# A nanobody against a DUF1540 protein from Terrisporobacter

The target is a small DUF1540 domain-containing protein from Terrisporobacter, and the sequence used may be just one domain of it.

Target sequence: MDTSLRCDATRCIHNNSNYCYAGRISIDGSLADDIDDTYCSTFKEKDYQQFTSSIYGENKLDPTTIQNIKCDAIKCSHNVNKYCTASKIKINSGNASCDMFVEK

Starting nanobody: QVQLQESGGGLVQAGGSLRLSCAASGTNLKNYYTGWYRQAPGKERELVAGIFGRYHADYADSVKSRFTISRDNAKNTVYLQMNSLKPEDTAVYYCAADGLSYSEKDYWGQGTQVTVSS

The two are predicted to dock like this:
Amino acid sequence: MDTSLRCDATRCIHNNSNYCYAGRISIDGSLADDIDDTYCSTFKEKDYQQFTSSIYGENKLDPTTIQNIKCDAIKCSHNVNKYCTASKIKINSGNASCDMFVEK
Amino acid sequence: QVQLQESGGGLVQAGGSLRLSCAASGTNLKNYYTGWYRQAPGKERELVAGIFGRYHADYADSVKSRFTISRDNAKNTVYLQMNSLKPEDTAVYYCAADGLSYSEKDYWGQGTQVTVSS
């Protein structure tokens, strides 16, 4: 199992045991110059009252990997053509920001 | 000890403006989803505006284009600029800092009254 992508935003519907099962995620932050201005835009709160089986069934069997990240944080030193070159990534529990962001 | 302190509420005529402030101590608001909620008498508390970082803001439909949320990291303060106020905006406004983990505590201010007269 690839464990290089971790997520502490455990209220997200894609989170299971600090791994992401969305299959593909987007990190917003084209203006970000610090961690807290980055944001996982694939985040969805588990506690939505209007849960449907189609939404629930969109989770994948395998954990999302760093290769499956589209990252708009173009000021990050790890960002190459919106792919992430970091060896490990953590999405934090506070505001779903990428903790590995480092400004160029 | 985390504390959130709201200020800036009061009585204002319809069409007027107010700016609410929420100053935090004991934590950094930049580490949380932060926002404003309101509760009118006899109604449930509702989200008015929330912000991730400095640039990703969400608004209730009833306040879009009239209210603006912002955050000043140096002052550890979140603001709600309320323009074109309506009597329907009358409520107690609460500042909150929410974590996205079940293990994190949510923090709330004590509220500030906003009253909009016709």

The site consisted mostly of target loops, including the stretches around T10 and N95, together with Y39, F43 and an acidic patch containing D33, D36 and D37. The nanobody met it with all three binding loops, CDR1, CDR2 and CDR3. Residues are numbered sequentially along each chain, without an antibody numbering scheme, and all mutations are in the binder.

Every structure and binding change described here was computed, not measured. Each mutant was made from the best design so far and compared with it.

## The loops around target N95

The first mutant was Y33L+L100Y. In CDR1, Y33 made a backbone hydrogen bond with target G94. In CDR3, L100 lay against target A9, F43 and G94 to A96, and its backbone bonded to T10, R11 and S93. Predicted affinity decreased, and the starting design was retained. The mutant could not be placed reliably on the target. Tyrosine may have been too large for position 100, but either mutation could have been responsible.

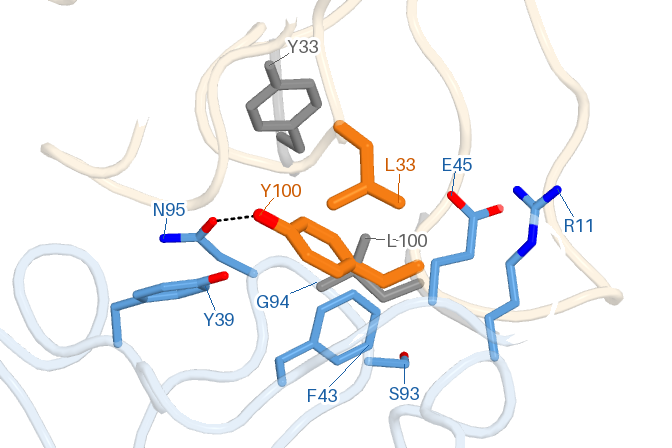
L100Y+Y33L near target R11, F43, G94 and N95, with old side chains in gray, new ones in orange and target residues in blue. The close-ups each come from a single predicted structure, whose polar contacts are dashed; a bond that most other predictions lack is treated as absent in the text.

F52H changed a CDR2 ring that rested on target Y39 and N95. The modelled interaction became much stronger, making this the best design so far. Histidine kept both contacts and added a hydrogen bond to N95, although binder K30 lost its bond to that residue. A small ring with polar nitrogens probably suited a spot between an aromatic side chain and an amide.

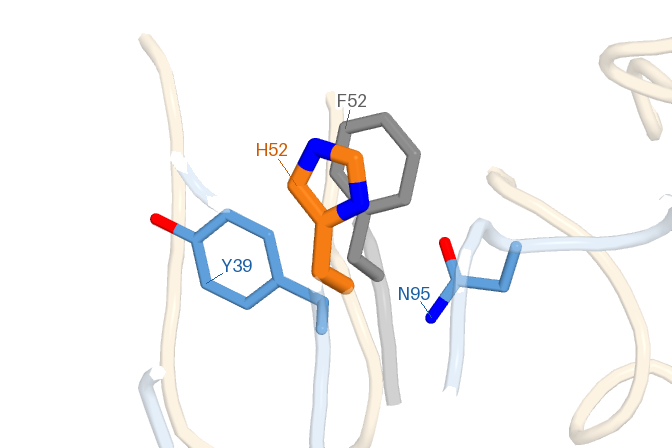
F52H beside target Y39 and N95.

N31R+Y102R introduced two arginines. N31, in CDR1, only grazed target G94 and N95, while Y102, in CDR3, lay against target T10 and R11 and bonded to T10 through its backbone. Predicted affinity hardly moved, and the pair was not kept. R31 formed a backbone bond with target N95, and R102 added a bond to T10 but no longer rested on R11. Binder K30 traded a salt bridge with target D34 for one with D36, which binder R71 released. Gains and losses may have cancelled.

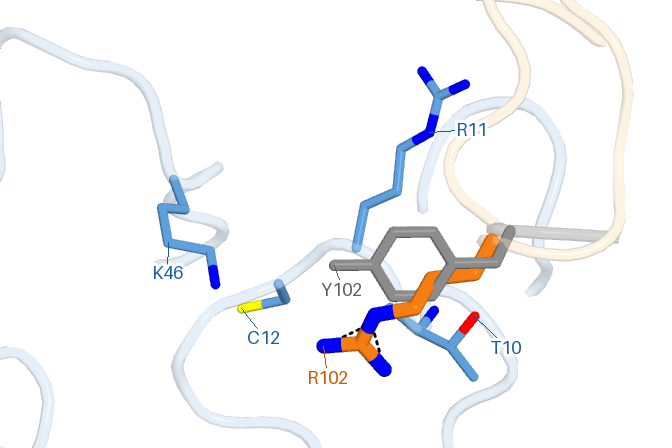
Y102R near target T10, R11 and K46.

In H52I+E104D, the histidine contacting target Y39 and N95 was replaced along with a CDR3 glutamate that touched and hydrogen-bonded to target S93. The modelled interaction weakened sharply, and the mutant was discarded. No dependable binding pose emerged. Isoleucine has no side-chain hydrogen bonding, and aspartate has less reach than glutamate, so both were plausible causes.

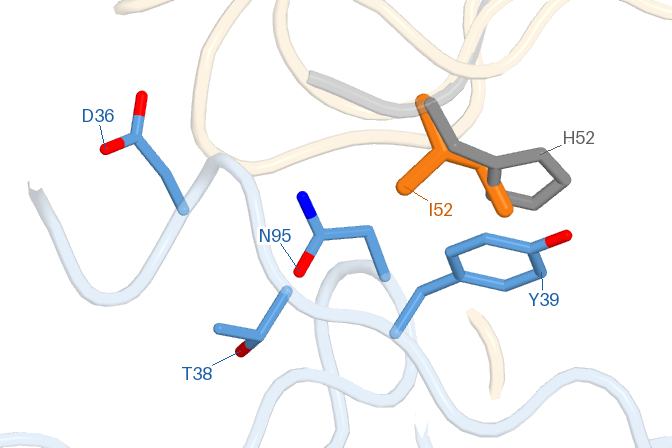
H52I near target Y39 and N95.

N31R was then made alone, at the edge of target G94 and N95. Predicted affinity stayed about the same, so the F52H design remained in place. The backbone bond to target N95 reappeared, and binder K30 again replaced binder R71 as a partner of target D36. This rearrangement apparently brought little net benefit.

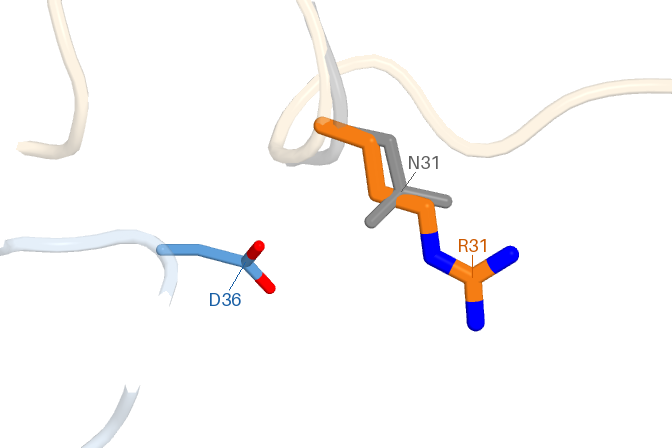
N31R with target D36.

N31R+L100A combined that mutation with a shortening of the leucine that lay on target A9, F43 and G94 to A96. Predicted affinity increased, and both mutations were carried forward. A100 still touched A9 and F43, kept its three backbone bonds and gained another with G94. Binder S101 also gained a backbone bond with target S93. Since N31R alone had been neutral, the credit probably belonged to alanine, whose small size may have let the two backbones pair more closely.

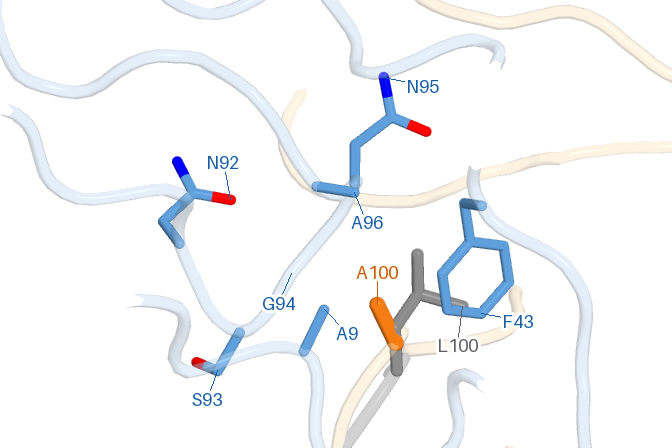
L100A among target A9, F43 and N92 to A96.

## The surface between target Y39 and F43

Y33T+H52F altered two partners of target N95. Y33 now bonded to it through the backbone, and H52 bonded to it while also touching Y39. A large decrease in predicted affinity ruled the mutant out. Its pose was too uncertain for contacts to be assigned. Losing the histidine fitted the earlier F52H result, though threonine may have contributed.

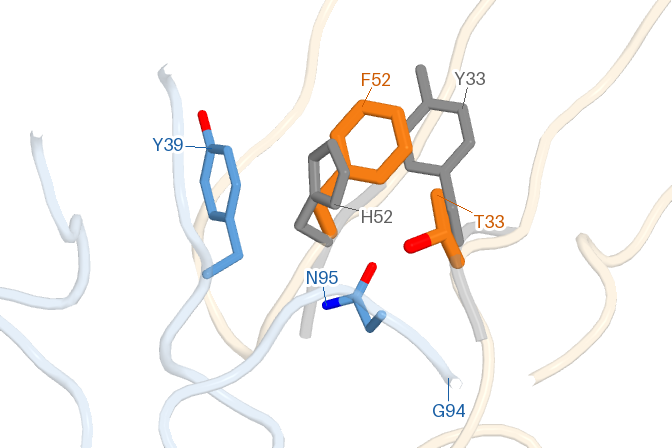
H52F+Y33T near target Y39, G94 and N95, with the mutant laid onto the earlier design's pose.

H52Y+A100L enlarged both the ring on target Y39 and N95 and the alanine on target A9 and F43. The modelled interaction was far weaker, and neither mutation was kept. Y52 touched the same residues without bonding to N95. L100 covered more surface but lacked the backbone bond to G94. Binder S101 lost bonds to target R11 and S93, and binder H56 lost one to Y39. Extra bulk seemed to come at the expense of hydrogen bonds.

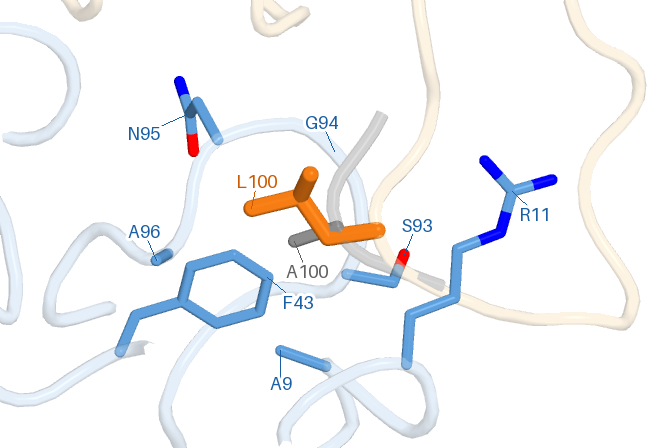
A100L among target A9, F43 and S93 to A96.

N28S+A100L paired the same replacement of alanine, beside target A9 and F43, with a change to a CDR1 residue that had no lasting target contact. Predicted affinity decreased, leaving the best design so far unchanged. S28 also made no stable contact, while L100 again lacked the bond to target G94. The hydrogen bond to target Y39 passed from binder H56 to H52. Leucine was the likelier cause of the decrease.

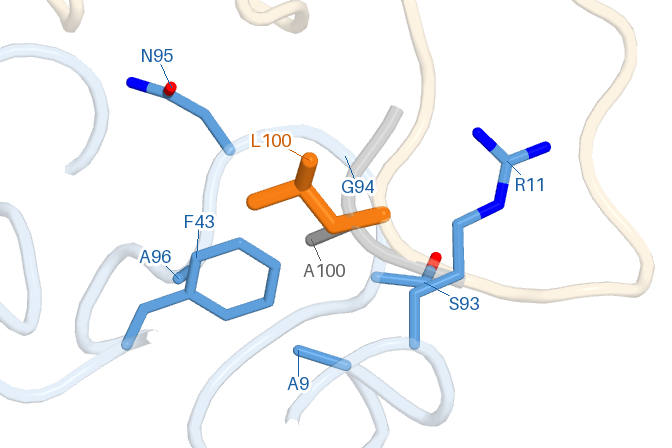
A100L near target A9, F43, G94 and N95.

H52M put a flexible chain in place of the ring contacting target Y39 and N95. The modelled interaction became much weaker, and histidine stayed. No trustworthy pose was found. This single mutation suggested that a hydrophobic side chain of similar size could not by itself stand in for the polar ring.

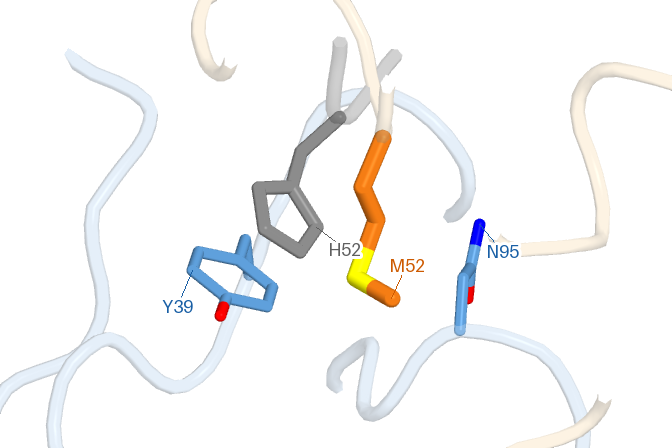
H52M beside target Y39 and N95.

## CDR2 and its neighbours near the acidic patch

Y55F+D98L removed a hydroxyl from the CDR2 ring lying on target L31 and D37, and a charge from a CDR3 residue that only brushed target G94. Predicted affinity increased, and this became the best design so far. Both new residues made the same contacts as the old ones, so the contacts did not explain the gain. Either mutation might have lowered the cost of shedding water on binding.

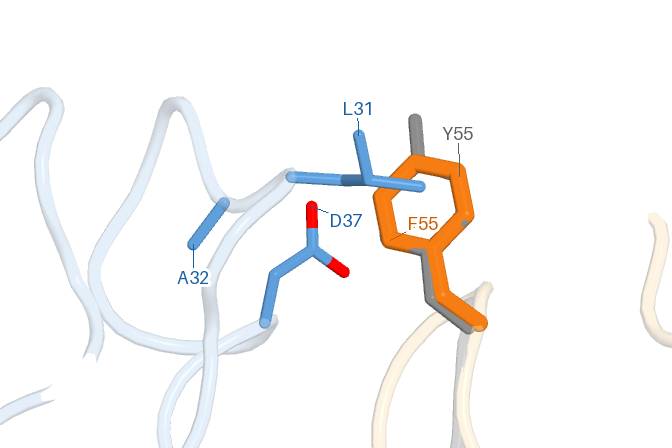
Y55F beside target L31, A32 and D37.

Y33R+H52I came next. By then Y33 made only slight contact with target N95, while H52 still bonded to it and rested on Y39. The modelled interaction was essentially unchanged, and the mutant was set aside. I52 touched both target residues without the hydrogen bond. R33 reached target F43, formed a salt bridge with E45 and made a backbone bond to N95, as did binder K30 and Y32. These additions may have offset the loss of histidine, despite R33 lying near the like-charged target R11.

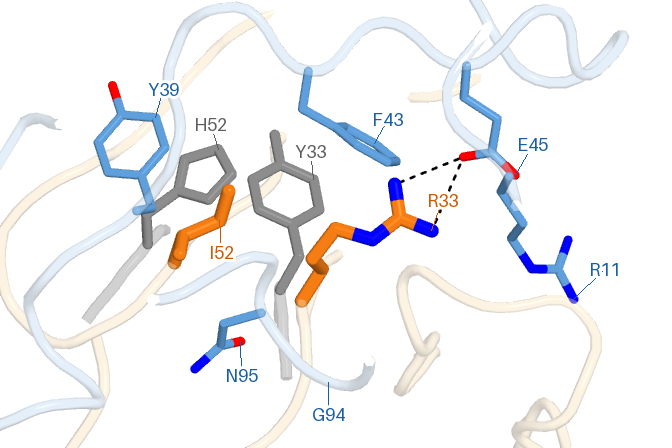
Y33R+H52I near target R11, Y39, F43, E45 and N95.

H52A cut the residue contacting target Y39 and N95 down to a methyl group. Predicted affinity decreased, so it was not adopted. Alanine still touched Y39 but could not bond to N95, and binder S101 lost a bond to the backbone of target D8. The result again pointed to a role for the histidine's hydrogen bond.

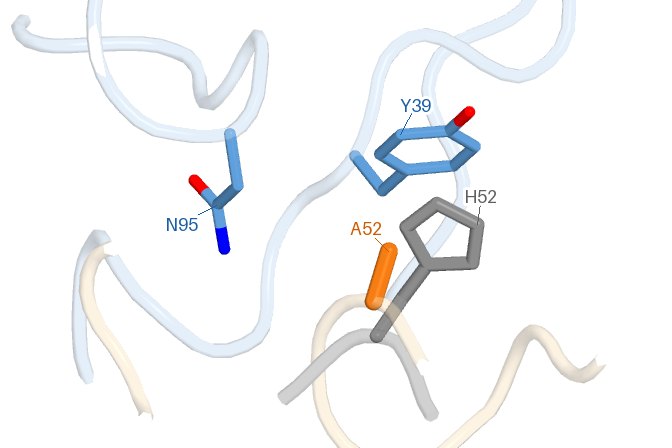
H52A beside target Y39 and N95.

H52L+A100F replaced that same histidine and the alanine that now touched target A9, F43 and A96. The modelled interaction weakened greatly, and the pair was rejected. L52 lacked the bond to target N95, and F100 spread over more surface but lost the backbone bond to G94. Binder R31 also lost its bond to N95, while binder R54 and F55 each lost a contact with target D37. The large ring may have displaced the loops, although its effect could not be separated from that of L52.

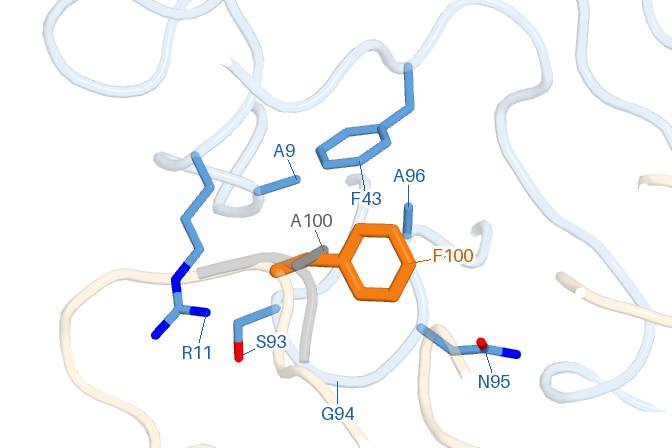
A100F among target A9, F43 and S93 to A96.

R31K exchanged positive side chains at a position whose backbone bonded to target N95. There was no appreciable change in predicted affinity, and arginine was retained. Lysine made the same bond, as expected for a contact that did not involve the side chain.

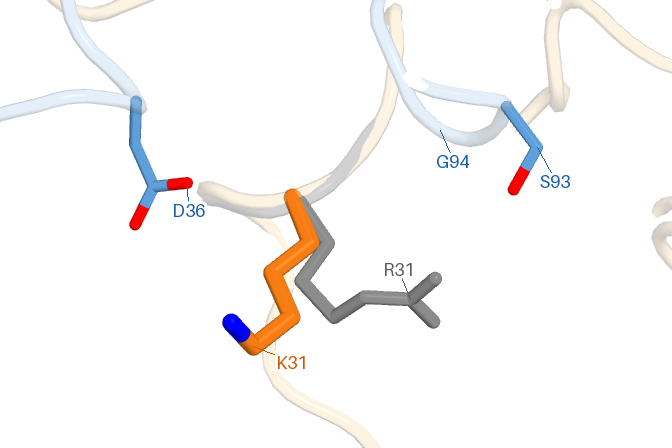
R31K near target D36, S93 and G94.

R54G+F55W changed adjacent CDR2 residues. R54 formed salt bridges with target D33 and D37 and a backbone bond to D37, while F55 lay on L31 and D37. Predicted affinity fell steeply, and both original residues stayed. Neither G54 nor W55 did more than skim the target. Binder K30 shifted from target D36 to D34 and D37, and binder H52 lost its bond to N95. Removing arginine from the acidic patch was a likely cause, but tryptophan may have added to the loss.

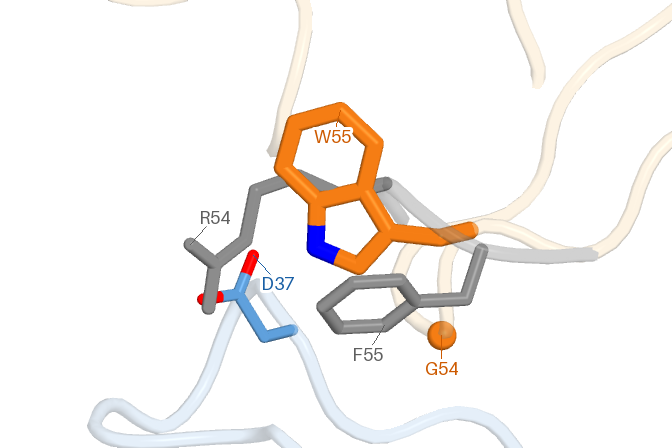
R54G+F55W near target D37, with the old binder laid onto the new pose.

## CDR3 beside target T10 and S93

G99Y added a ring where glycine had only lightly touched target R11, S93 and G94. The modelled interaction got weaker, so glycine was kept. Y99 lay against S93 and G94 and made a backbone bond to R11. However, binder A100 lost contact with target A96, S101 lost its bond to D8, and E104 no longer rested on S93. The ring probably disturbed the fit of the surrounding loop.

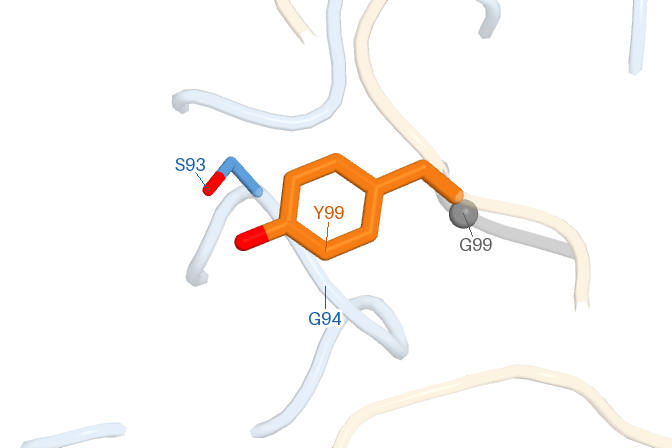
G99Y beside target S93 and G94.

F55Y+E104D restored the hydroxyl on the ring touching target L31 and D37 and shortened the glutamate at target S93. Predicted affinity decreased, and the mutant was dropped. Y55 kept its contacts, while D104 bonded to S93 without lying against it. The binder's contacts from A100 to target A96 and from S101 to target D8 also disappeared. The result was consistent with a preference for phenylalanine, glutamate or both.

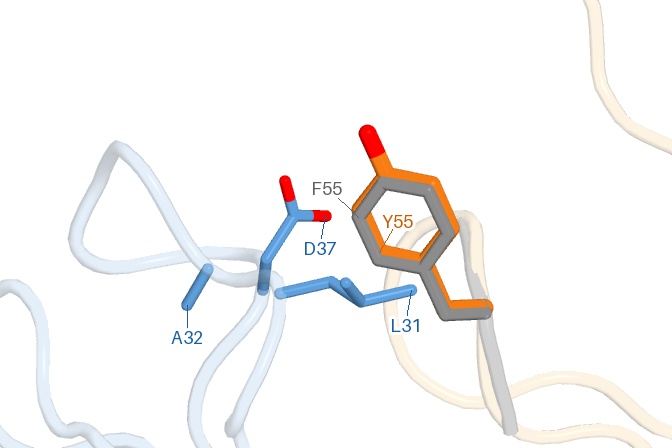
F55Y beside target L31, A32 and D37.

F55W+Y102L enlarged the ring on target L31 and D37 and removed the ring on target T10 and R11. The modelled interaction weakened, and neither mutation was carried forward. Both new residues kept their predecessors' contacts, but binder A100 again lost target A96, and binder S101 lost D8. A subtle shift in fit was possible, though the contacts did not identify which mutation was responsible.

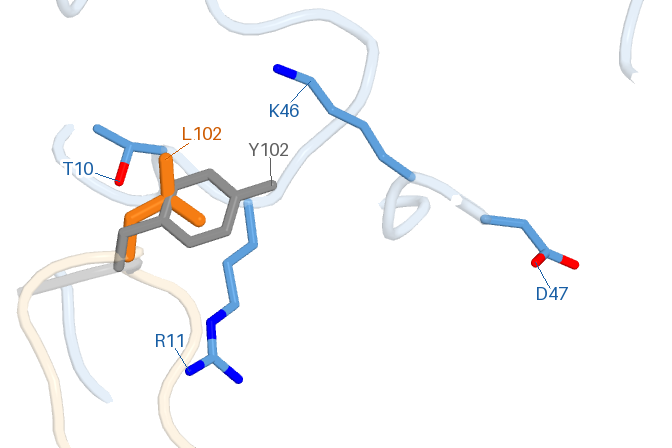
Y102L near target T10, R11 and K46.

## The resulting interface

The best design overall carried N31R+F52H+Y55F+D98L+L100A. Its predicted affinity was far higher than that of the starting nanobody, and its interface was modelled with confidence.

Final nanobody: QVQLQESGGGLVQAGGSLRLSCAASGTNLKRYYTGWYRQAPGKERELVAGIHGRFHADYADSVKSRFTISRDNAKNTVYLQMNSLKPEDTAVYYCAALGASYSEKDYWGQGTQVTVSS

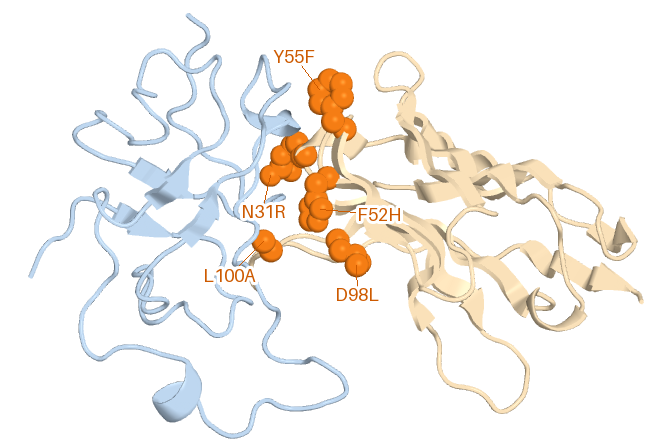
The whole final complex, with the target in pale blue, the binder in pale orange and side chains that differ from the start as orange spheres.

The predictions favored a CDR3 fitted closely against the target's backbone. Small binder residues, G99 and A100, suited this arrangement, with A100 bonding to target T10, R11, S93 and G94. Around them, binder S101 supplied further hydrogen bonds, Y102 lay on target T10 and R11, E104 met S93, and D106 paired with R11.

In CDR2, the clearest preference was for histidine at position 52, resting on target Y39 and bonding to N95, with binder H56 also engaging Y39. Positive side chains at binder positions 30 and 54 complemented the acidic patch. F55 and L98 were favored as a pair, while position 31 tolerated asparagine, arginine or lysine.

The predictions argued against bulk at positions 99 and 100, against replacing H52 without compensating contacts, and, less directly, against losing R54 or placing tryptophan at 55. On this target, preserving the modelled hydrogen bonds generally mattered more than covering additional surface.